The target was a bacterial plasmid stabilization protein.

Target sequence: MYKIILHKHVIKFYKKAVRDRQDRIEKAIADISENPYHGIHIKKLQGELSTMYRYRIGGVRILYEIHEEIKTVRIKVIESRGQVYK

Starting nanobody binder, numbered sequentially along the chain: QVQLQESGGGLEQAGDSLRLSCAASGLTFDDYNMGWFRQAPGKEREFVAYIPYIFGKTYYTNSVKGRFTISRDNAKNTVYLQMNSLKPEDTAVYYCARSPAYILGISPEDFDYWGQGTQVTVSS

A model of the two together, with the target as the first chain:
């Protein structure tokens, strides 16, 4: 299993989320910790973000970096996608 | 100042059950992961059980899966370790520990506050 380092905004996002979204975030972090390189929700990013990976589930996007030398994943960003509200 | 105080240790026989408690003072559990470690004489401190802040899922070392249960009561700032089907190899000093919510790891160095420990002794 990989050690996970969470940016403080990830914690804030989780605390504000409704339970269903919290469940999706928990699944995402568990999946990333188990295997950060491969999964149906995981894609390696290209271009300027080529050192990063993306996990996407249910309108939530998580961006992270893998530091294999210390077997650590840093979760950098979590955000809602496709939400437009007034 | 954070203080962690374990209680509930004692002398038990193999097959018995025991519940450890860890009371925290100085801050809330809401923003912290909690874990239990144990150390037998002459051995390194080892991971036992872990309850992260952000996850509802708990984690256990293989030798205690199905026998031990970690839980938390945030209103009481207390974490528990229910130990069922005790074995002589569970004999150790048990430590409660805390890590910042942003660190999800099970190594001793990931934890920034430790209790003084409570002795659990299991005779055959």
């Amino acid at each position: 299993m990989y050690k996970i380092i969470l940016h403080k905004h990830v914690i804030k996002f989780y605390k504000k989320a409704v339970r269903d979204r919290q469940d999706r975030i928990e699944k995402a972090i568990a999946d990333i910790s188990e295997n950060p390189y491969h999964g149906i929700h995981i894609k390696k990013l290209q271009g300027e973000l080529s050192t990063m990976y993306r996990y996407r589930i249910g309108g939530v996007r998580i961006l992270y970096e893998i530091h294999e030398e210390i077997k650590t994943v840093r979760i950098k960003v979590i955000e809602s996608r496709g939400q437009v509200y007034k | 100042q954070v203080q962690l105080q374990e209680s509930g240790g004692g002398l038990e026989q193999a097959g018995d059950s025991l519940r450890l408690s860890c009371a925290a003072s100085g801050l809330t559990f809401d923003d912290y992961n909690m874990g239990w470690f144990r150390q037998a004489p002459g051995k390194e401190r080892e991971f036992v059980a872990y309850i992260p802040y952000i996850f509802g899922k708990t984690y256990y070392t293989n030798s205690v899966k199905g026998r031990f249960t970690i839980s938390r009561d945030n209103a009481k700032n207390t974490v528990y370790l229910q130990m069922n089907s005790l074995k002589p190899e569970d004999t150790a000093v048990y430590y409660c520990a805390r890590s910042p919510a942003y660190i999800l790891g099970i190594s001793p160095e990931d934890f920034d506050y430790w209790g003084q420990g409570t002795q659990v002794t299991v005779s055959s």

Every structure and binding outcome described here was predicted by computation, and none was measured.

## Mutant 1

The variant combining tyrosine 53 to tryptophan in CDR2 with leucine 104 to proline in CDR3 probably bound far less strongly than the starting design, which remained the running best. No reliable pose emerged. Originally, Tyr53 lay against target Lys15, while Leu104 contacted target Ile4 and Leu6 and shared a backbone hydrogen bond with Ile4. Proline lacks an amide hydrogen and may have disrupted this strand pairing, although the two substitutions were not separated.

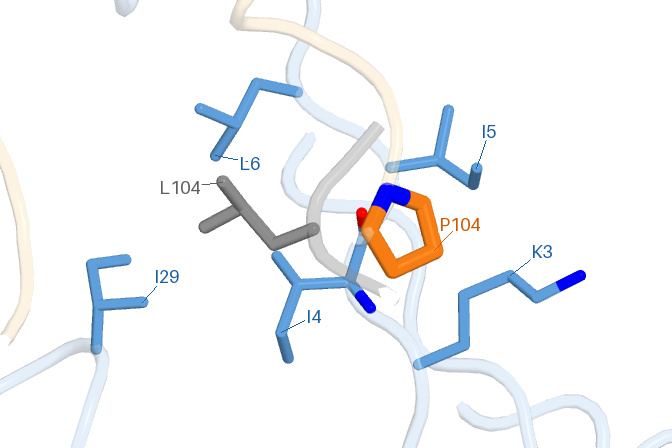
Leucine 104 to proline, overlaid on the earlier pose, with the old side chain gray, the new one orange and target Lys3, Ile4, Ile5, Leu6 and Ile29 blue. The close-ups each come from a single predicted structure, whose polar contacts are dashed; a bond that most other predictions lack is treated as absent in the text.

## Mutant 2

Bearing the isoleucine 103 to valine substitution in CDR3, the binder was predicted to bind with about unchanged strength. Both side chains rested against Ile5 in the target strand, suggesting that the extra carbon of isoleucine added little. The running best kept Ile103.

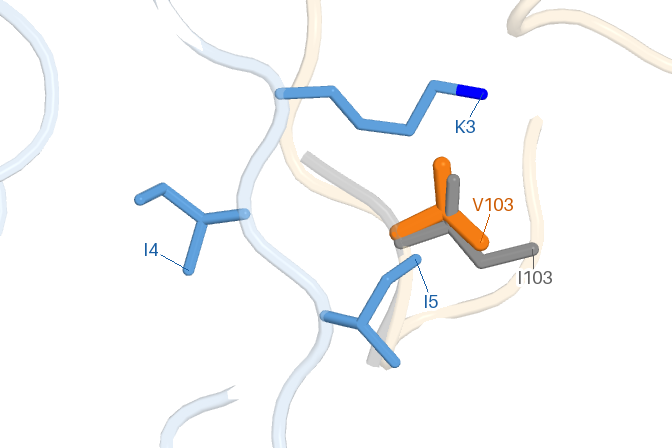
Isoleucine 103 to valine, beside target Lys3, Ile4 and Ile5.

## Mutant 3

Upon changing phenylalanine 55 to leucine in CDR2, the complex was predicted to form more readily, and this mutant became the running best. Phe55 had contacted Glu26 and Ile29 on a target helix, whereas Leu55 met Ile29 and Ala30. The smaller aliphatic side chain may have fitted this nonpolar patch better. Elsewhere, binder Tyr50 and Ile106 gained contact with target Met1, and binder Tyr53 lost contact with target Lys15.

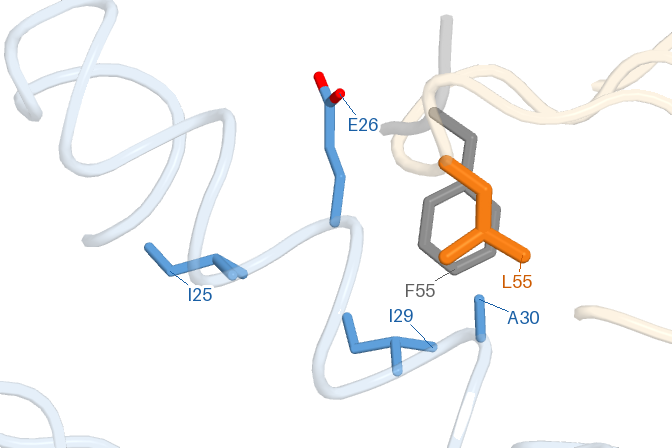
Phenylalanine 55 to leucine, beside target Ile25, Glu26, Ile29 and Ala30.

## Mutant 4

For isoleucine 54 to leucine in CDR2 with tyrosine 102 to glutamate in CDR3, the prediction was better binding, and both were carried forward. Residue 54 stayed against target Ile11 and Tyr14. Residue 102 kept its backbone hydrogen bond with target Leu6, but its packing shifted from Leu6 to Lys8, whose positive charge could suit glutamate. Binder Tyr50 and Ile106 loosened from target Met1, as did binder Ile103 from target Ile5. Neither substitution could be credited alone.

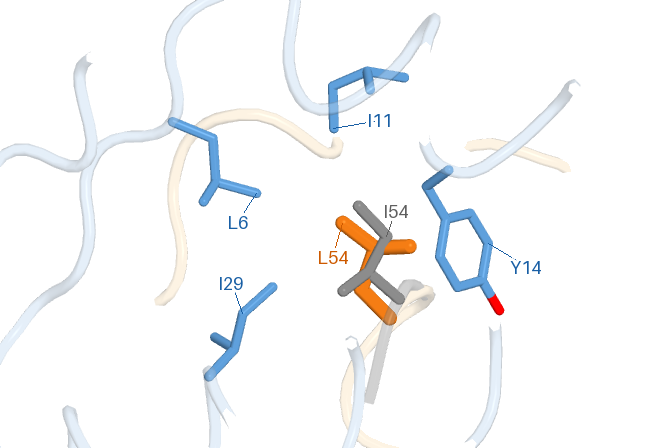
Isoleucine 54 to leucine, beside target Leu6, Ile11, Tyr14 and Ile29.

## Mutant 5

The variant with leucine 104 to glutamine and isoleucine 106 to phenylalanine, both in CDR3, was expected to bind far less strongly than the running best and was dropped. Gln104 kept the backbone hydrogen bond with target Ile4 but lost the packing against it, while Phe106 settled on target Met1, which Ile106 had only grazed. Binder Leu54 shifted from target Ile11 to Lys15 and gained a backbone hydrogen bond to Tyr14, and binder Leu55 shifted from target Ile29 to Tyr14. A polar amide beside nonpolar Ile4 was a plausible cause, but Phe106 may have contributed.

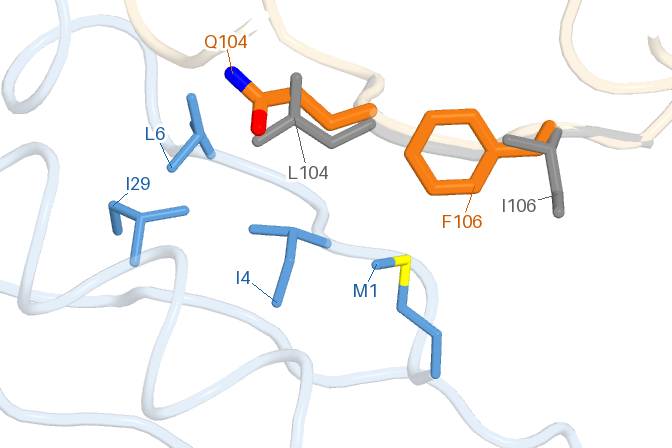
Leucine 104 to glutamine and isoleucine 106 to phenylalanine, beside target Met1, Ile4, Leu6 and Ile29.

## Mutant 6

Bearing tyrosine 50 to isoleucine in CDR2 and leucine 104 to threonine, the binder was predicted to bind far less strongly, and neither was kept. The mutant could not be placed reliably on the target. Tyr50 had only brushed target Met1, whereas Leu104 had packed and hydrogen bonded with target Ile4. The smaller, polar threonine may have covered Ile4 poorly, though its effect was not isolated.

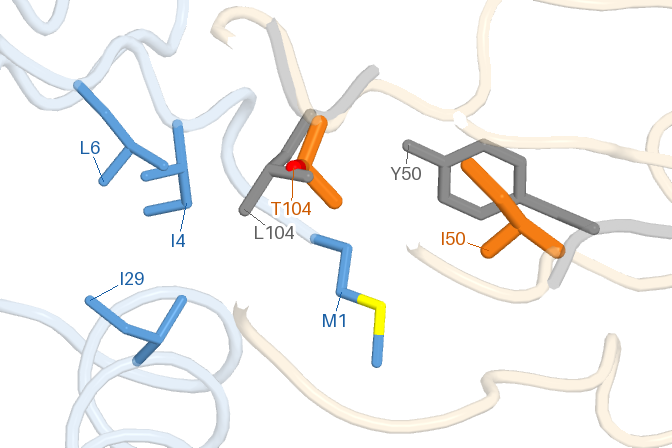
Leucine 104 to threonine and tyrosine 50 to isoleucine, with target Met1, Ile4, Leu6 and Ile29.

## Mutant 7

Upon changing proline 52 to isoleucine in CDR2, the complex was expected to form far less readily, so proline stayed. Pro52 had made no consistent target contact, and the mutant gave no dependable pose, leaving the loss unexplained by contacts. The rigid proline ring may have held the loop in a shape that presented binder residues 54 and 55 to the target.

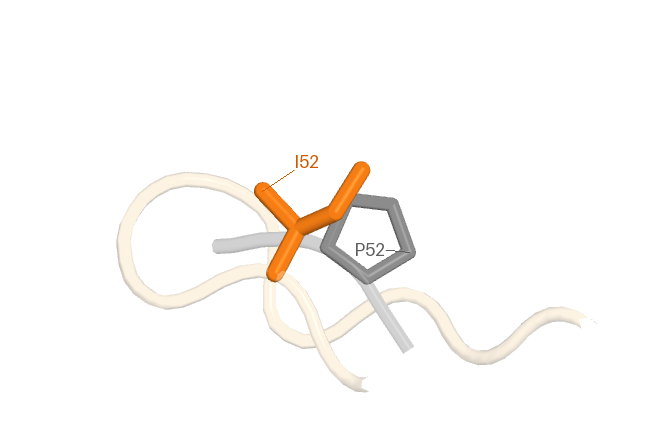
Proline 52 to isoleucine, with no target residue near enough to be drawn.

## Mutant 8

For glutamate 102 to leucine, the prediction was worse binding, and the running best stood. Leu102 preserved the backbone hydrogen bond with target Leu6 and touched Leu6 and Ile11 as well as Lys8. Binder Lys57 also gained a salt bridge with target Glu34. These additions did not account for the decline, which may have reflected the removal of a negative charge near target Lys8.

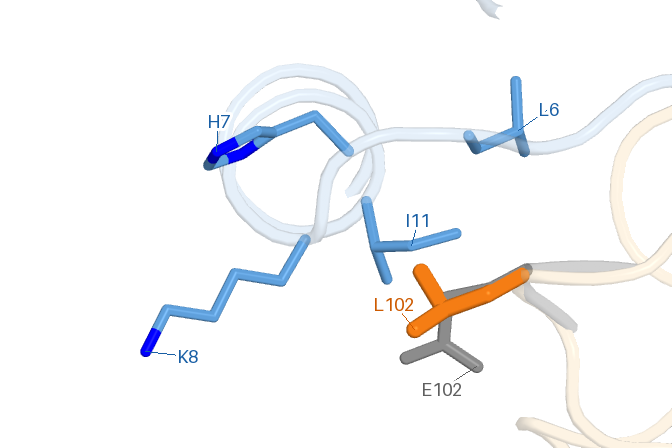
Glutamate 102 to leucine, beside target Leu6, His7, Lys8 and Ile11.

## Mutant 9

The leucine 55 to phenylalanine variant, a reversion, was predicted to bind less strongly and was set aside. The ring contacted target Tyr14, Glu26 and Ile29 but gave up Ala30. Binder Leu54 gained a backbone hydrogen bond to target Tyr14, while binder Glu102 and Asp110 lost their packing against target Lys8 and Lys3, respectively. As in mutant 3, this helix surface appeared to suit leucine better than an aromatic ring.

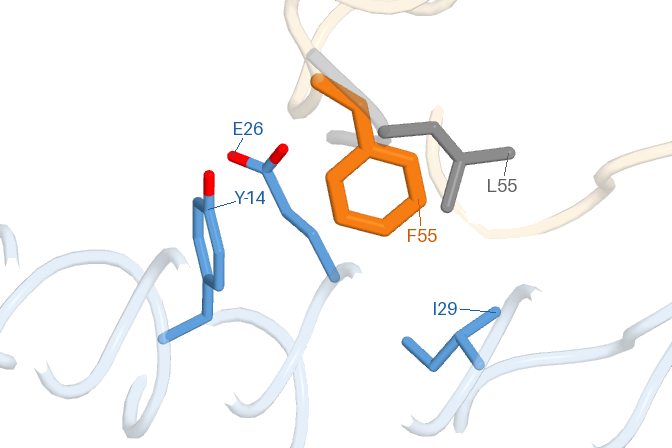
Leucine 55 to phenylalanine, with the old binder overlaid on the new pose, beside target Tyr14, Glu26 and Ile29.

## Mutant 10

Bearing the leucine 55 to isoleucine substitution, the binder had about the same computed binding strength. Both isomers lay against target Ile29 and Ala30, suggesting that size and aliphatic character mattered more here than the position of the branch. The running best kept Leu55.

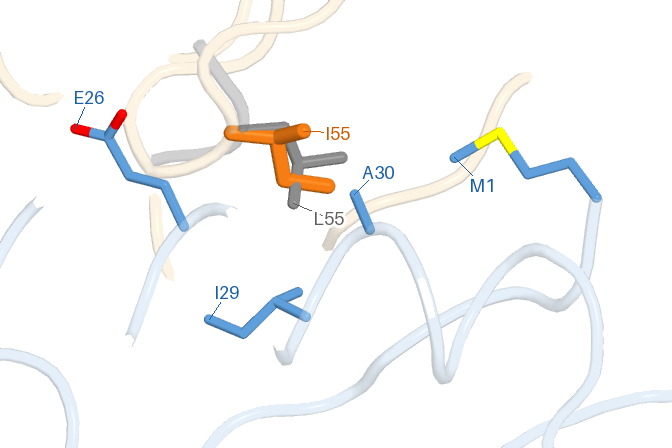
Leucine 55 to isoleucine, beside target Met1, Glu26, Ile29 and Ala30.

## Mutant 11

Upon changing leucine 104 to phenylalanine, the complex was predicted to form less readily, and the substitution was dropped. Phe104 retained the backbone hydrogen bond and packing with target Ile4 and also reached target Met1 and Ser33. Binder Ile106 gained contact with Met1 too. The broader contact brought no benefit, perhaps because the ring was too bulky to sit comfortably beside the strand.

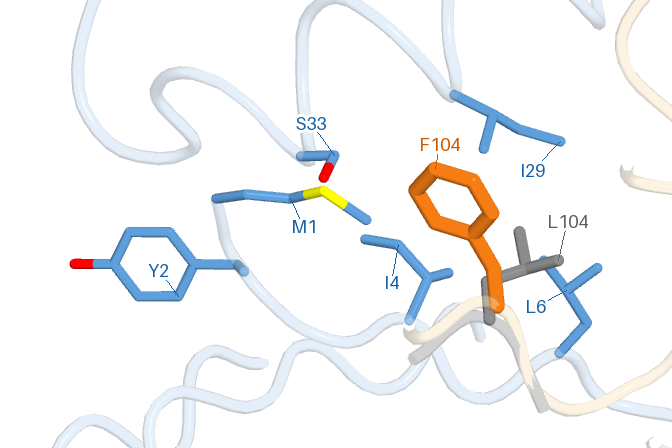
Leucine 104 to phenylalanine, beside target Met1, Tyr2, Ile4, Leu6, Ile29 and Ser33.

## Mutant 12

For aspartate 31 to serine in CDR1 with glycine 105 to arginine in CDR3, the expectation was far worse binding, and neither was retained. No credible pose was obtained. Neutral serine could not replace the salt bridge from Asp31 to target Lys15. Arginine, meanwhile, added bulk and positive charge where Gly105 had skimmed target Lys3, itself positive. Either change, or both, could have been responsible.

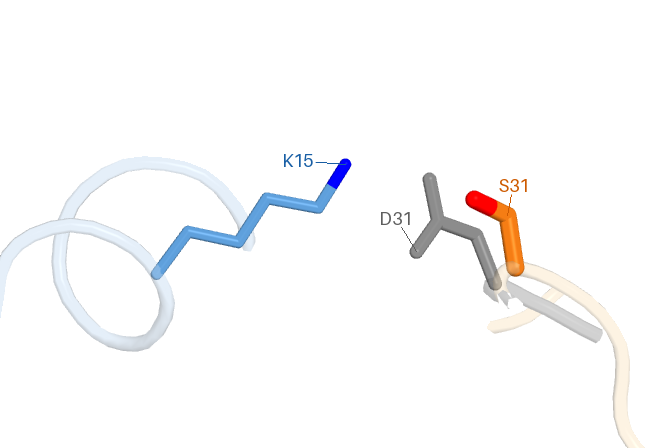
Aspartate 31 to serine, overlaid on the earlier pose, beside target Lys15.

## Mutant 13

The isoleucine 103 to leucine variant was predicted to bind less strongly, so isoleucine stayed. Ile103 had made only marginal contact with target Lys3 and Ile4, and Leu103 packed against Lys3, so the contacts offered no clear explanation. Isoleucine and the previously tolerated valine both branch at the beta carbon, which may have favored an extended backbone between the strand-pairing binder residues 102 and 104.

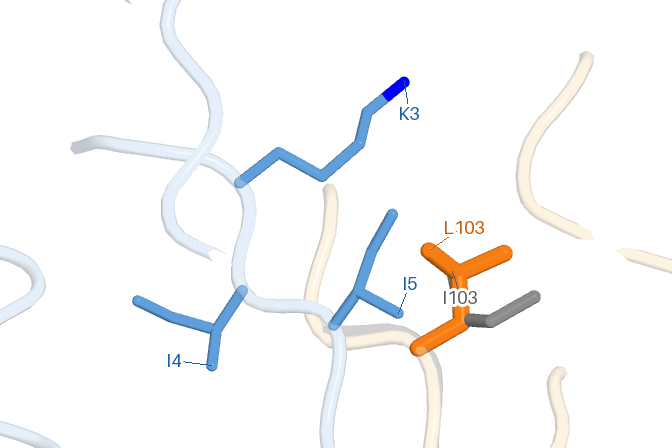
Isoleucine 103 to leucine, beside target Lys3, Ile4 and Ile5.

## Mutant 14

Bearing the glutamate 102 to aspartate substitution, the binder was expected to bind less strongly, and glutamate was retained. Asp102 kept the backbone hydrogen bond with target Leu6 but packed against Leu6 instead of Lys8, and binder Leu54 lost contact with target Ile11. Because the charge was unchanged, the longer reach of glutamate appeared to matter as well.

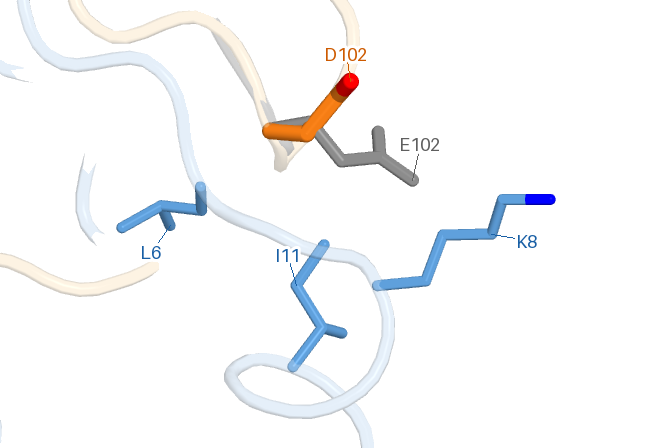
Glutamate 102 to aspartate, beside target Leu6, Lys8 and Ile11.

## Mutant 15

Upon changing glycine 56 to tyrosine in CDR2 and leucine 104 to phenylalanine, the modelled complex formed less readily, leaving the running best in place. Tyr56, like glycine, only grazed target Glu26. Phe104 again added target Met1 and Ser33 to its Ile4 contacts, and binder Ile106 again met Met1. The resemblance to mutant 11 suggested that Phe104 sufficed for the loss and that Tyr56 did not offset it.

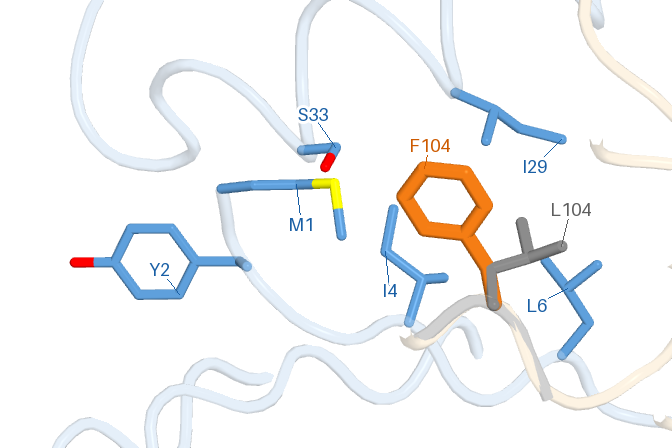
Leucine 104 to phenylalanine, with target Met1, Tyr2, Ile4, Leu6, Ile29 and Ser33.

## Mutant 16

For leucine 54 to glutamine, the prediction was worse binding, and leucine stayed. Gln54 still lay against target Tyr14 and added a backbone hydrogen bond to it, but lost Ile11. Binder Leu55 gained contact with target Leu6 and Tyr14, and binder Lys57 with target Ala30, while binder Glu102 left target Lys8. The surface around Ile11 and Tyr14 seemed to prefer a nonpolar partner despite these new interactions.

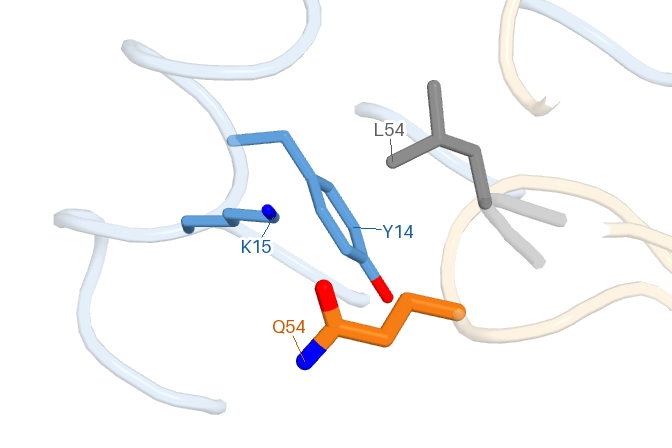
Leucine 54 to glutamine, with the old binder overlaid on the new pose, beside target Tyr14 and Lys15.

## Mutant 17

The leucine 104 to isoleucine variant was predicted to bind more strongly and became the running best. Ile104 kept the backbone hydrogen bond and packing with target Ile4, while binder Glu102 lost its packing against target Lys8, so the contacts did not explain the gain. Isoleucine may have combined a strand-favoring beta branch with the fully nonpolar surface that threonine lacked.

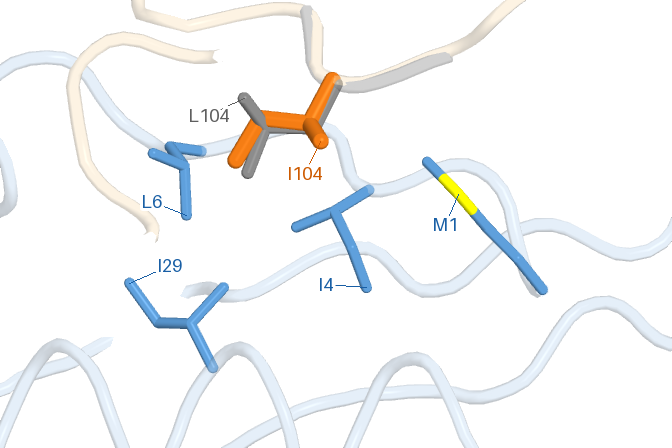
Leucine 104 to isoleucine, beside target Met1, Ile4, Leu6 and Ile29.

## The resulting design

Mutant 17 was the best design overall, carrying isoleucine 54 to leucine, phenylalanine 55 to leucine, tyrosine 102 to glutamate and leucine 104 to isoleucine. Its predicted binding was far better than that of the starting design, and its interface was modelled with moderate confidence.

Final binder sequence: QVQLQESGGGLEQAGDSLRLSCAASGLTFDDYNMGWFRQAPGKEREFVAYIPYLLGKTYYTNSVKGRFTISRDNAKNTVYLQMNSLKPEDTAVYYCARSPAEIIGISPEDFDYWGQGTQVTVSS

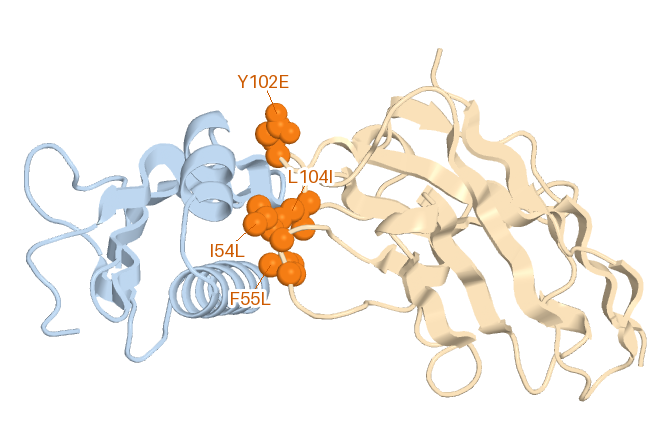
The whole final complex, with the target pale blue, the binder pale orange and the side chains that differ from the start as orange spheres.

## What the predictions favored

The predictions favored a CDR3 paired with the target strand, through backbone hydrogen bonds from binder residues 102 and 104 to target Leu6 and Ile4, respectively. Position 104 did best with a medium-sized aliphatic side chain, isoleucine ahead of leucine, and position 103 with a beta-branched one. At 102, glutamate outperformed leucine and aspartate, although it finally lay against target Ile11, so packing on Lys8 could not be its whole advantage.

In CDR2, aliphatic side chains were favored against the target helices: leucine at 54, which ended against target Leu6 and Tyr14, and leucine or isoleucine at 55, against target Ile29 and Ala30. Around this core, binder Asp31 and Asp110 formed salt bridges with target Lys15 and Lys3, binder Tyr53 met target Tyr14, and binder Tyr59 and Ile106 covered target Met1. None of these surrounding positions was varied alone.

The predictions disfavored phenylalanine at 55 or 104, glutamine at 54, leucine at 103 and isoleucine in place of Pro52. Double mutants with proline or a polar residue at 104, or with Ser31 and Arg105, fared especially badly. Matching side chain size and shape to the site appeared to count for more than adding contacts.